Biochemist: The target is a metal-sulfur cluster assembly factor from Actinomycetota: MSDEQNSAPEAASQNQSAPTPDPAPAPPESHSEKATEEDVYEALEEVIDPELGLDFVSLGLVYDVVIENEEVFVTFTLTTPACPIGPQVSEQMREFVGDLPGVSAVHPKMVFDPAWTPEMMTDDAKFALGF

Our starting design is an 84-residue minibinder: SRERERERRRERRRALRFYGYVLLFKLYAVKGDPSDEDLAEALREFIAYARENGYSEEEIEYSSRKFVRMQKQYREIEAARRAQ

Predicted starting complex, target first:
Amino acid sequence: MSDEQNSAPEAASQNQSAPTPDPAPAPPESHSEKATEEDVYEALEEVIDPELGLDFVSLGLVYDVVIENEEVFVTFTLTTPACPIGPQVSEQMREFVGDLPGVSAVHPKMVFDPAWTPEMMTDDAKFALGF
Amino acid sequence: SRERERERRRERRRALRFYGYVLLFKLYAVKGDPSDEDLAEALREFIAYARENGYSEEEIEYSSRKFVRMQKQYREIEAARRAQ
Repeated sequence: MSDEQNSAPEAASQNQSAPTPDPAPAPPESHSEKATEEDVYEALEEVIDPELGLDFVSLGLVYDVVIENEEVFVTFTLTTPACPIGPQVSEQMREFVGDLPGVSAVHPKMVFDPAWTPEMMTDDAKFALGF
Repeated sequence: SRERERERRRERRRALRFYGYVLLFKLYAVKGDPSDEDLAEALREFIAYARENGYSEEEIEYSSRKFVRMQKQYREIEAARRAQ
């Protein structure tokens, strides 16, 4: 009870968190020098499936994210193996995840096993699509 | 409890982003090739929804920029479909 009532509107006070680093010539906006798994998933949420019109994370198309030091490994699938967007999706993942601070390489890996099913979508995505 | 607060904030941001995707999905399903005015109206609806649901001005500004990026992606996808 006590601290969840920081009454902290989560947005307002958390943004003060410019950590107290002392990088003399560092860019003043740097809050973190390393991408987190959360940062990667947020970047992946910008990748849109052009057939369904929703993001890859909500559709359950991202099977795994592993960050190993400064490299990010993303295992993903498509709604069907015949879908021709695999190379485009790989490129978008490299671009969006690669723009994160501290990411030196992005390794998207497209797989088809296990096969995607609509049950892998979030509940909100299922509802929006009528499943 | 601080972890719990962070989780709730994360969930709220994801929900808003997802609402934006649903808006655009429905718009393109109805219009096929929405006009700039249709897209501007969608942005206004997105912002109105965020305000109605208590998102902070900072979050609304951040999420609106991402929504505009989403609109550009949808436009590019539609253009590629027509070029085939």

How does it sit?

Structural biologist: It uses helices 1 and 3. On helix 1, Arg10, Arg13, Arg14 and Arg17 form salt bridges along the target's Glu38, Glu42 and Glu45. Binder Phe18 nestles among target Leu54, Ser58, Asp124, Ala125 and Ala128, with binder Tyr21 close by. On helix 3, Lys66 and Arg69 pair with target Glu46, while Met70, Gln73 and Tyr74 surround target Ile48. All structures and binding effects here are computed, and would need confirming by experiment.

Biochemist: With that design as the reference, what does the binder mutation Glu5Tyr do?

Structural biologist: Predicted affinity is about the same. Glu5, on helix 1, has no lasting target partner to lose. The variant's placement is uncertain, so I can't say what the tyrosine touches, and the reference stays.

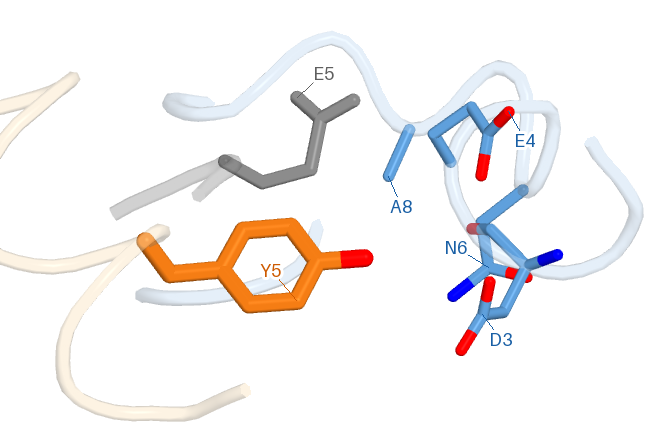
Glu5Tyr laid onto the earlier pose, with the old side chain gray, the new one orange, and target Asp3, Glu4, Asn6 and Ala8 blue. These views use one predicted model apiece and draw its polar contacts as dashes; the text counts only contacts that most of the models share.

Biochemist: What about Arg12Phe, on the same helix?

Structural biologist: The modelled interaction gets weaker. Arg12 has no consistent contact with the target, and the variant can't be placed reliably, so the contacts don't explain the loss.

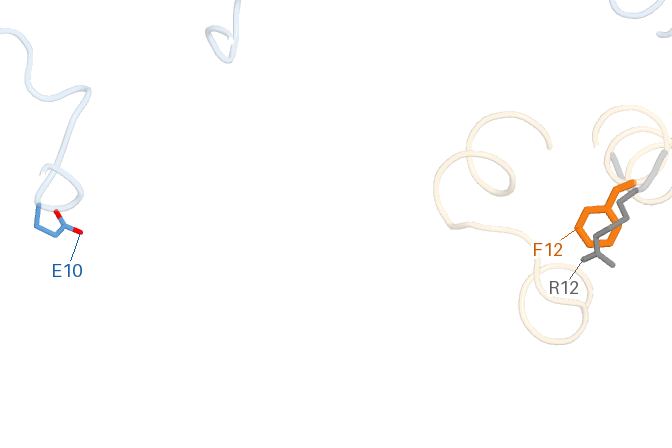
Arg12Phe, shown with target Glu10.

Biochemist: And Gln73Phe, on helix 3?

Structural biologist: Predicted affinity is lower. The glutamine hydrogen-bonds to the backbone of target Glu46 and rests against target Ile48 and Phe96. A phenyl ring could suit those hydrophobic neighbours, but cannot make that bond. This may be the cost, though the variant's pose is unresolved.

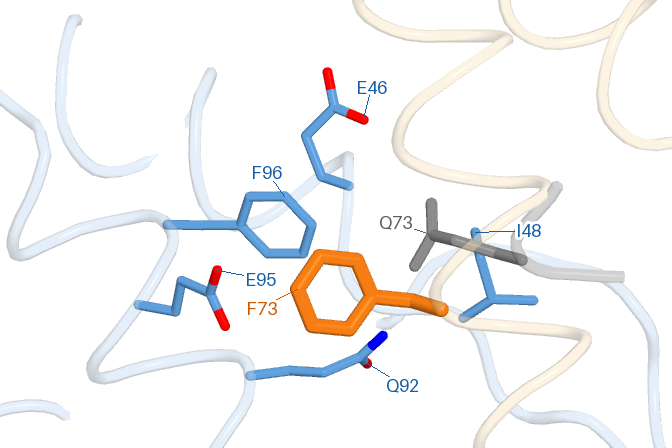
Gln73Phe with target Glu46, Ile48, Gln92, Glu95 and Phe96.

Biochemist: How does Tyr74Lys fare, next door?

Structural biologist: It weakens the modelled interaction. Tyr74 lies against target Ile48 and Gly53 and hydrogen-bonds to the Gly53 backbone. There is no dependable pose for the variant, but a flexible, charged chain is probably a poor substitute for a ring on that uncharged patch.

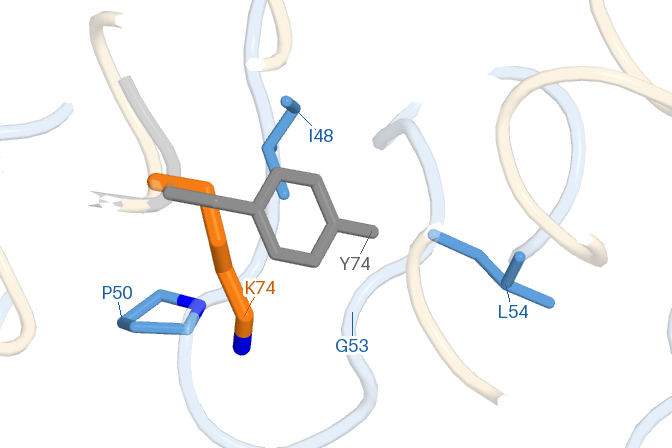
Tyr74Lys laid onto the earlier pose, with target Ile48, Pro50, Gly53 and Leu54.

Biochemist: What happens with Arg17Glu + Ile77Leu?

Structural biologist: The pair gives lower predicted affinity. In the reference, Arg17 forms a salt bridge with target Glu45, and Ile77 touches target Pro50. Putting an acid opposite Glu45 plausibly causes repulsion, but the new arrangement is uncertain, and the leucine could contribute too.

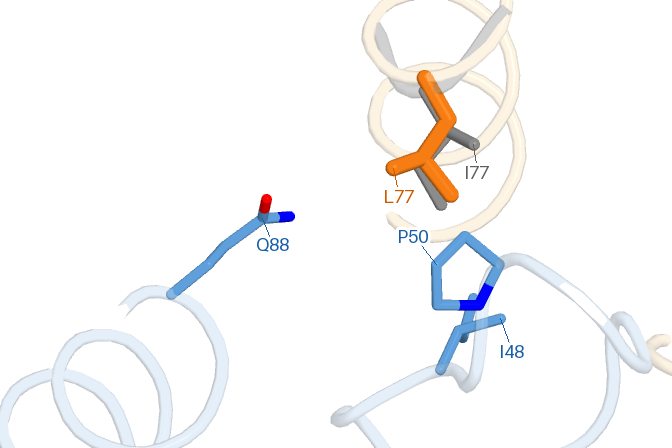
Ile77Leu laid onto the earlier pose, with target Ile48, Pro50 and Gln88.

Biochemist: And Glu41Ala + Glu78Tyr?

Structural biologist: The modelled interaction gets much stronger, and this variant becomes the reference. Neither position 41 on helix 2 nor 78 on helix 3 holds a steady target contact, before or after, but the binder shifts. Its Arg13 gains a salt bridge to target Glu29, while its Glu3 approaches the like-charged target Glu38. Binder Tyr21 moves its hydrogen bond from the backbone of target Glu45 to that of Asp55, and stops packing against Ile48 and Asp55. Removing two negative charges may suit this acidic target, though neither mutation can take the credit alone.

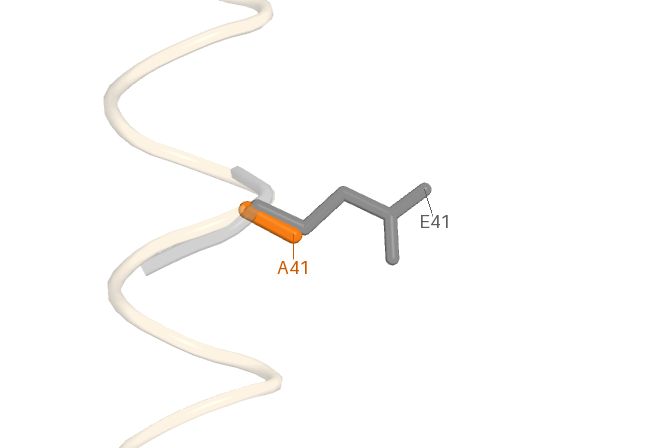
Glu41Ala, with the old binder laid onto the new pose.

Biochemist: From there, what does Val22Gly do?

Structural biologist: Predicted affinity is higher, so it joins the reference. Neither residue at this helix 1 position engages the target, suggesting an indirect effect, perhaps by letting the helices settle differently. As the pose moves, binder Tyr21 and Ile77 meet target Ile48, and binder Arg14 trades its bridge with target Glu45 for packing against Asp124. Binder Glu3 leaves target Glu38, and binder Arg13 loses target Glu29.

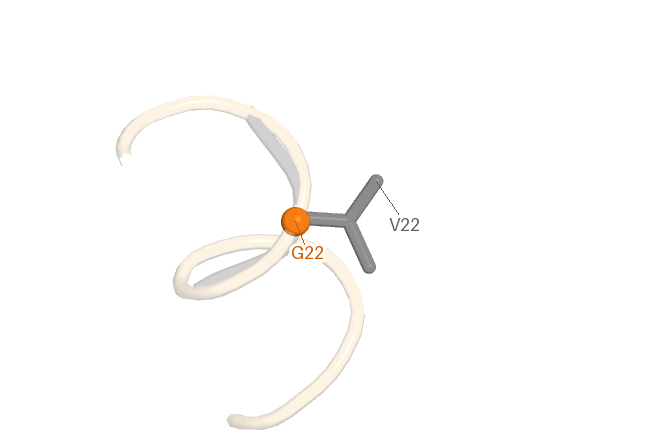
Val22Gly, with the old binder laid onto the new pose.

Biochemist: How about Arg12Glu + Arg81Tyr?

Structural biologist: Together they make the modelled interaction weaker. Position 12 still has no partner, and Tyr81, on helix 3, keeps the arginine's hydrogen bond to the backbone of target Pro50. Binder Lys66 even gains a bridge to target Glu45. The contacts don't account for the drop, though a less positive binder may be less attracted to this target.

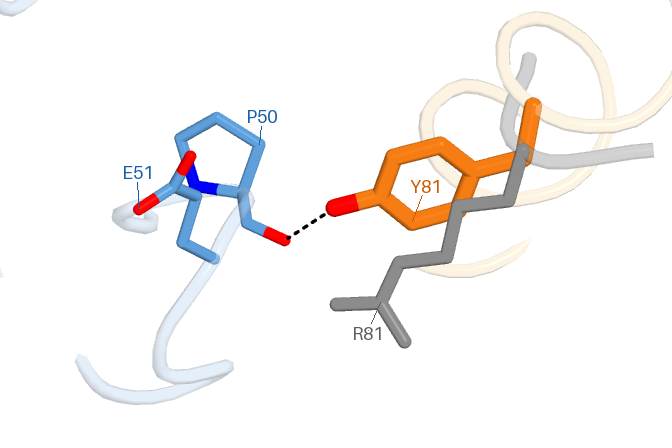
Arg81Tyr with target Pro50 and Glu51.

Biochemist: What comes of Phe18Met?

Structural biologist: Predicted affinity is far lower. The ring on helix 1 fits against target Leu54, Ser58, Asp124, Ala125 and Ala128, whereas methionine only grazes Ser58 and Asp124. The pose also shifts, with binder Tyr74 gaining contact with target Ile48 as binder Ile77 loses it. Both side chains are hydrophobic, so this site appears to need the ring's bulk and shape.

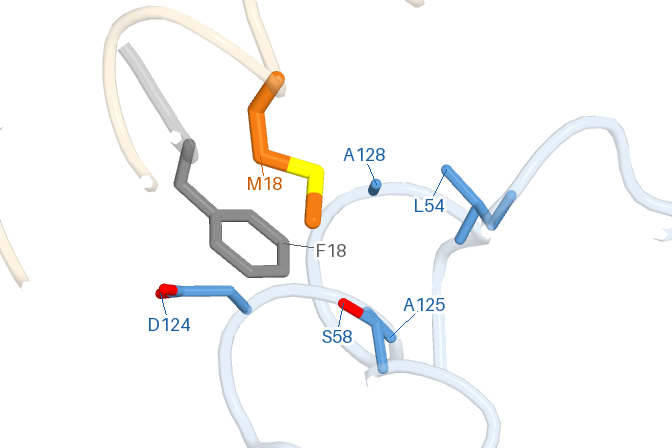
Phe18Met with target Leu54, Ser58, Asp124, Ala125 and Ala128.

Biochemist: And Asn53Leu, on the binder's helix 2?

Structural biologist: The modelled interaction is essentially unchanged, and the mutation isn't kept. The binder moves, but neither side chain finds a regular partner on the target.

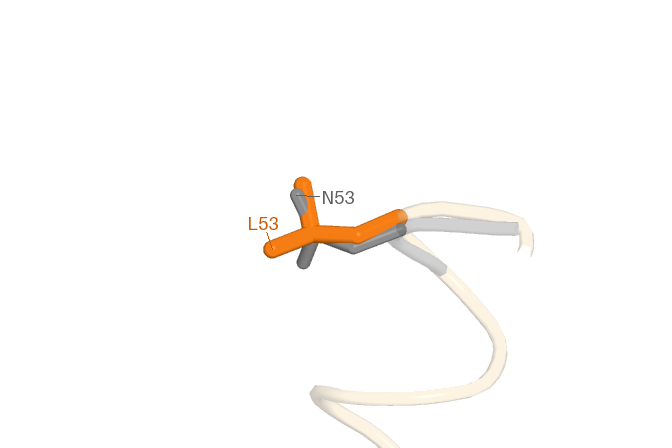
Asn53Leu, with the old binder laid onto the new pose.

Biochemist: What does Arg10Met do?

Structural biologist: It leaves predicted affinity about level, so the reference stands. The salt bridge from helix 1 to target Glu38 disappears, and methionine makes no lasting contact in its place. In the shifted pose, binder Lys66 pairs with target Glu45. Either that compensates or the original bridge contributes little.

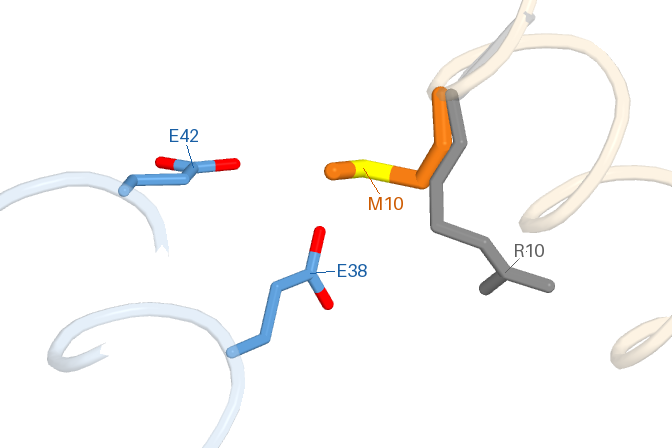
Arg10Met with target Glu38 and Glu42, the old binder laid onto the new pose.

Biochemist: And Gln71Met?

Structural biologist: There is no appreciable change in the modelled interaction. Although it lies on helix 3, position 71 doesn't engage the target with either side chain. Binder Arg9 picks up a bridge to target Glu42, without evident benefit.

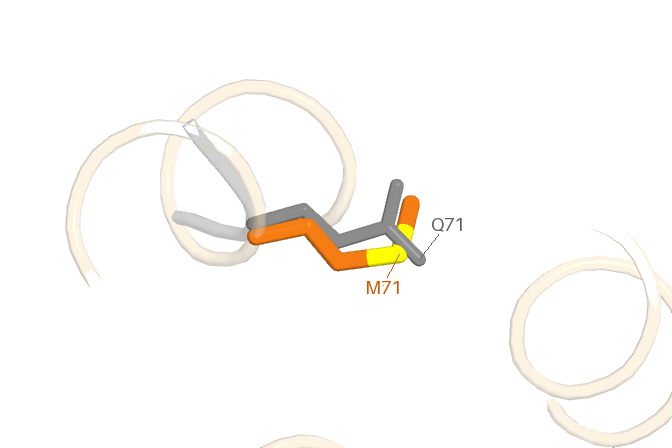
Close-up of Gln71Met on the binder.

Biochemist: Back on helix 2, what about Asn53Tyr?

Structural biologist: Predicted affinity again holds steady. Like asparagine and leucine, tyrosine makes no persistent target contact here. The pose adjusts and binder Arg81 adds a hydrogen bond to the backbone of target Glu51, but the reference is retained.

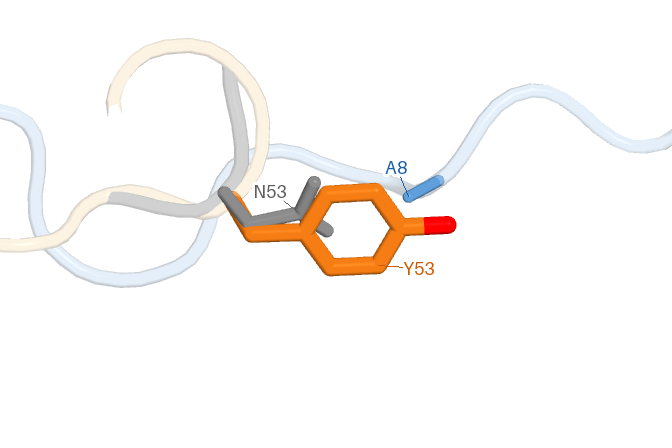
Asn53Tyr with target Ala8, the old binder laid onto the new pose.

Biochemist: How does Arg17Gly + Glu52Phe compare?

Structural biologist: The modelled interaction gets much weaker. In this reference, Arg17 leans on target Glu45, bridges both Glu45 and Asp55, and hydrogen-bonds to Ser58. Binder Glu52, on helix 2, has no stable target partner. Glycine removes the side chain behind those contacts and can destabilize a helix, making it the likelier cause. Still, the mutations come together, and the variant has no trustworthy pose.

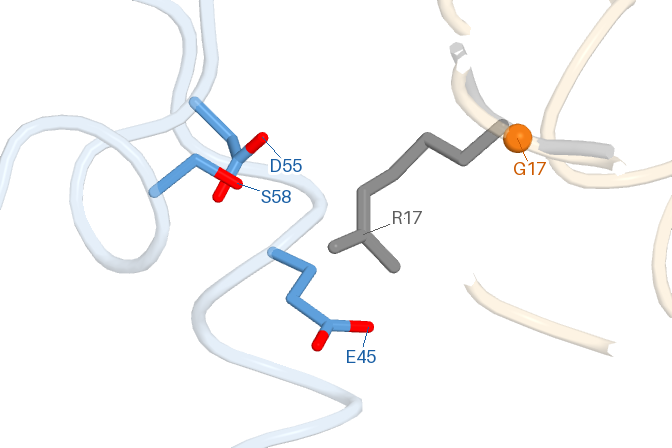
Arg17Gly laid onto the earlier pose, with target Glu45, Asp55 and Ser58.

Biochemist: And Arg17Lys + Asn53Lys?

Structural biologist: Predicted affinity roughly matches the reference, which stays. Despite a shift in pose, Lys17 keeps the bridges to target Glu45 and Asp55 and the bond to Ser58, losing only the packing against Glu45. Binder position 53 remains unengaged. Alongside the glutamate and glycine variants, this suggests that position 17 needs a positive charge on a long side chain.

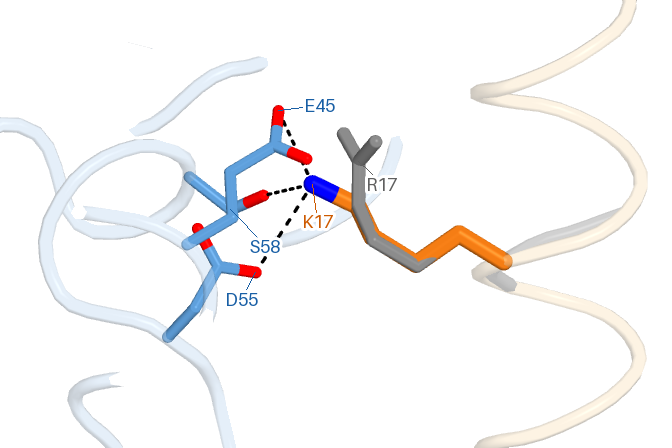
Arg17Lys with target Glu45, Asp55 and Ser58, the old binder laid onto the new pose.

Biochemist: What happens with Arg12Gln?

Structural biologist: The modelled interaction is about as strong as before, so Arg12 stays. The pose moves, but neither residue holds on to the target. Losing this charge alone therefore seems insufficient to explain the earlier variants with phenylalanine or glutamate here.

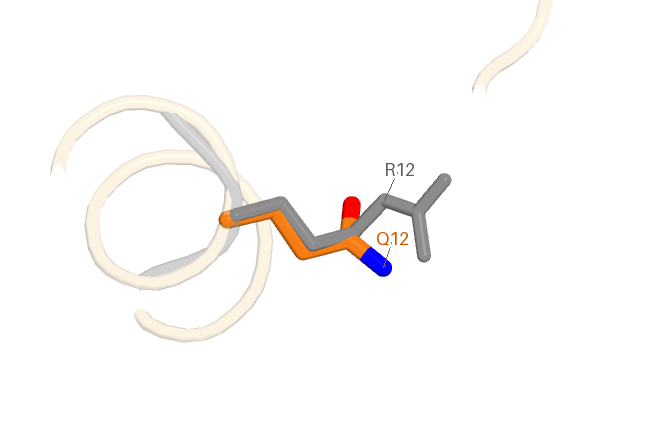
Arg12Gln, with the old binder laid onto the new pose.

Biochemist: What about Tyr62Lys, on helix 3?

Structural biologist: Predicted affinity is higher, making this the reference. The tyrosine's hydrogen bond to target Glu42 goes, and the lysine finds no fixed partner. As the binder resettles, its Arg13 lies against target Glu42 and bridges Glu45, and its Met70 meets target Ile48. Binder Tyr21 loses Ile48, and binder Lys66 gives up its bond to the target's Glu42 backbone and its bridge to Glu46. The benefit may come from this rearrangement or from extra positive charge near an acidic surface.

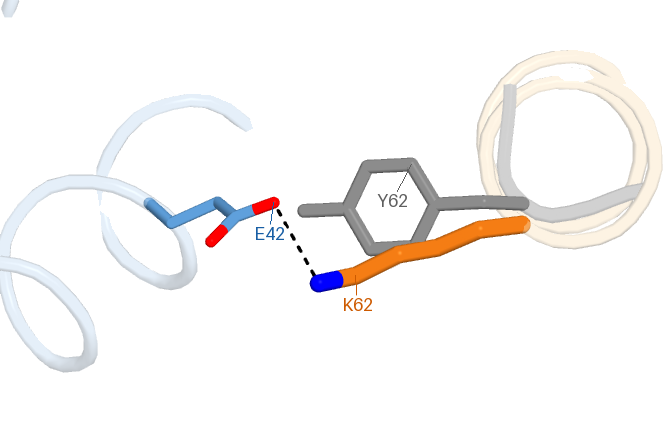
Tyr62Lys with target Glu42.

Biochemist: Which design comes out best overall?

Structural biologist: The one carrying Val22Gly + Glu41Ala + Tyr62Lys + Glu78Tyr, with a confidently modelled interface and far higher predicted affinity than the start: SRERERERRRERRRALRFYGYGLLFKLYAVKGDPSDEDLAAALREFIAYARENGYSEEEIEKSSRKFVRMQKQYREIYAARRAQ

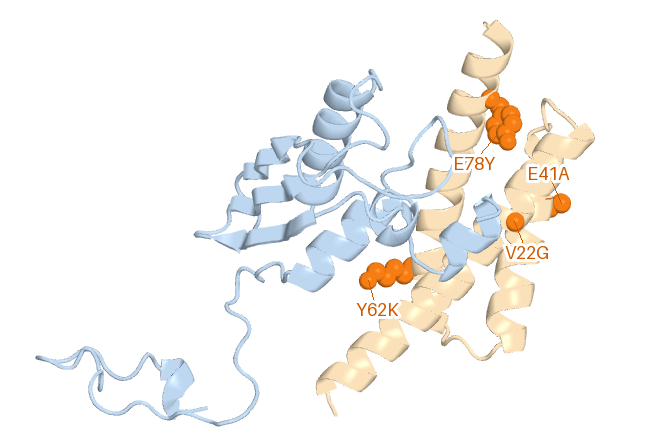
The final complex, with the target pale blue, the binder pale orange, and side chains that differ from the start as orange spheres.

Biochemist: So what does this target want from a binder?

Structural biologist: The predictions favor a hydrophobic centre bordered by positive charges. On helix 1, that means an aromatic Phe18 against target Leu54 and Ala125, and arginine or lysine at 17 to reach target Glu45, Asp55 and Ser58. On helix 3, they favor Gln73 and Tyr74, which combine packing against target Ile48 with hydrogen bonds to the target's backbone.

Binder Tyr21, Met70 and Ile77 extend the packing, and binder Arg13, Lys66 and Arg69 pair with the target's glutamates, although no variant tests any of these alone.

The predictions argue against giving up the rings at 18 and 74, putting phenylalanine at 12 or 73, and probably placing an acid or glycine at 17. None of the retained mutations makes a steady target contact itself. The favored approach is thus to preserve the central contacts while adjusting the surrounding positions, where a more positive overall charge and changes in how the binder sits appear to help.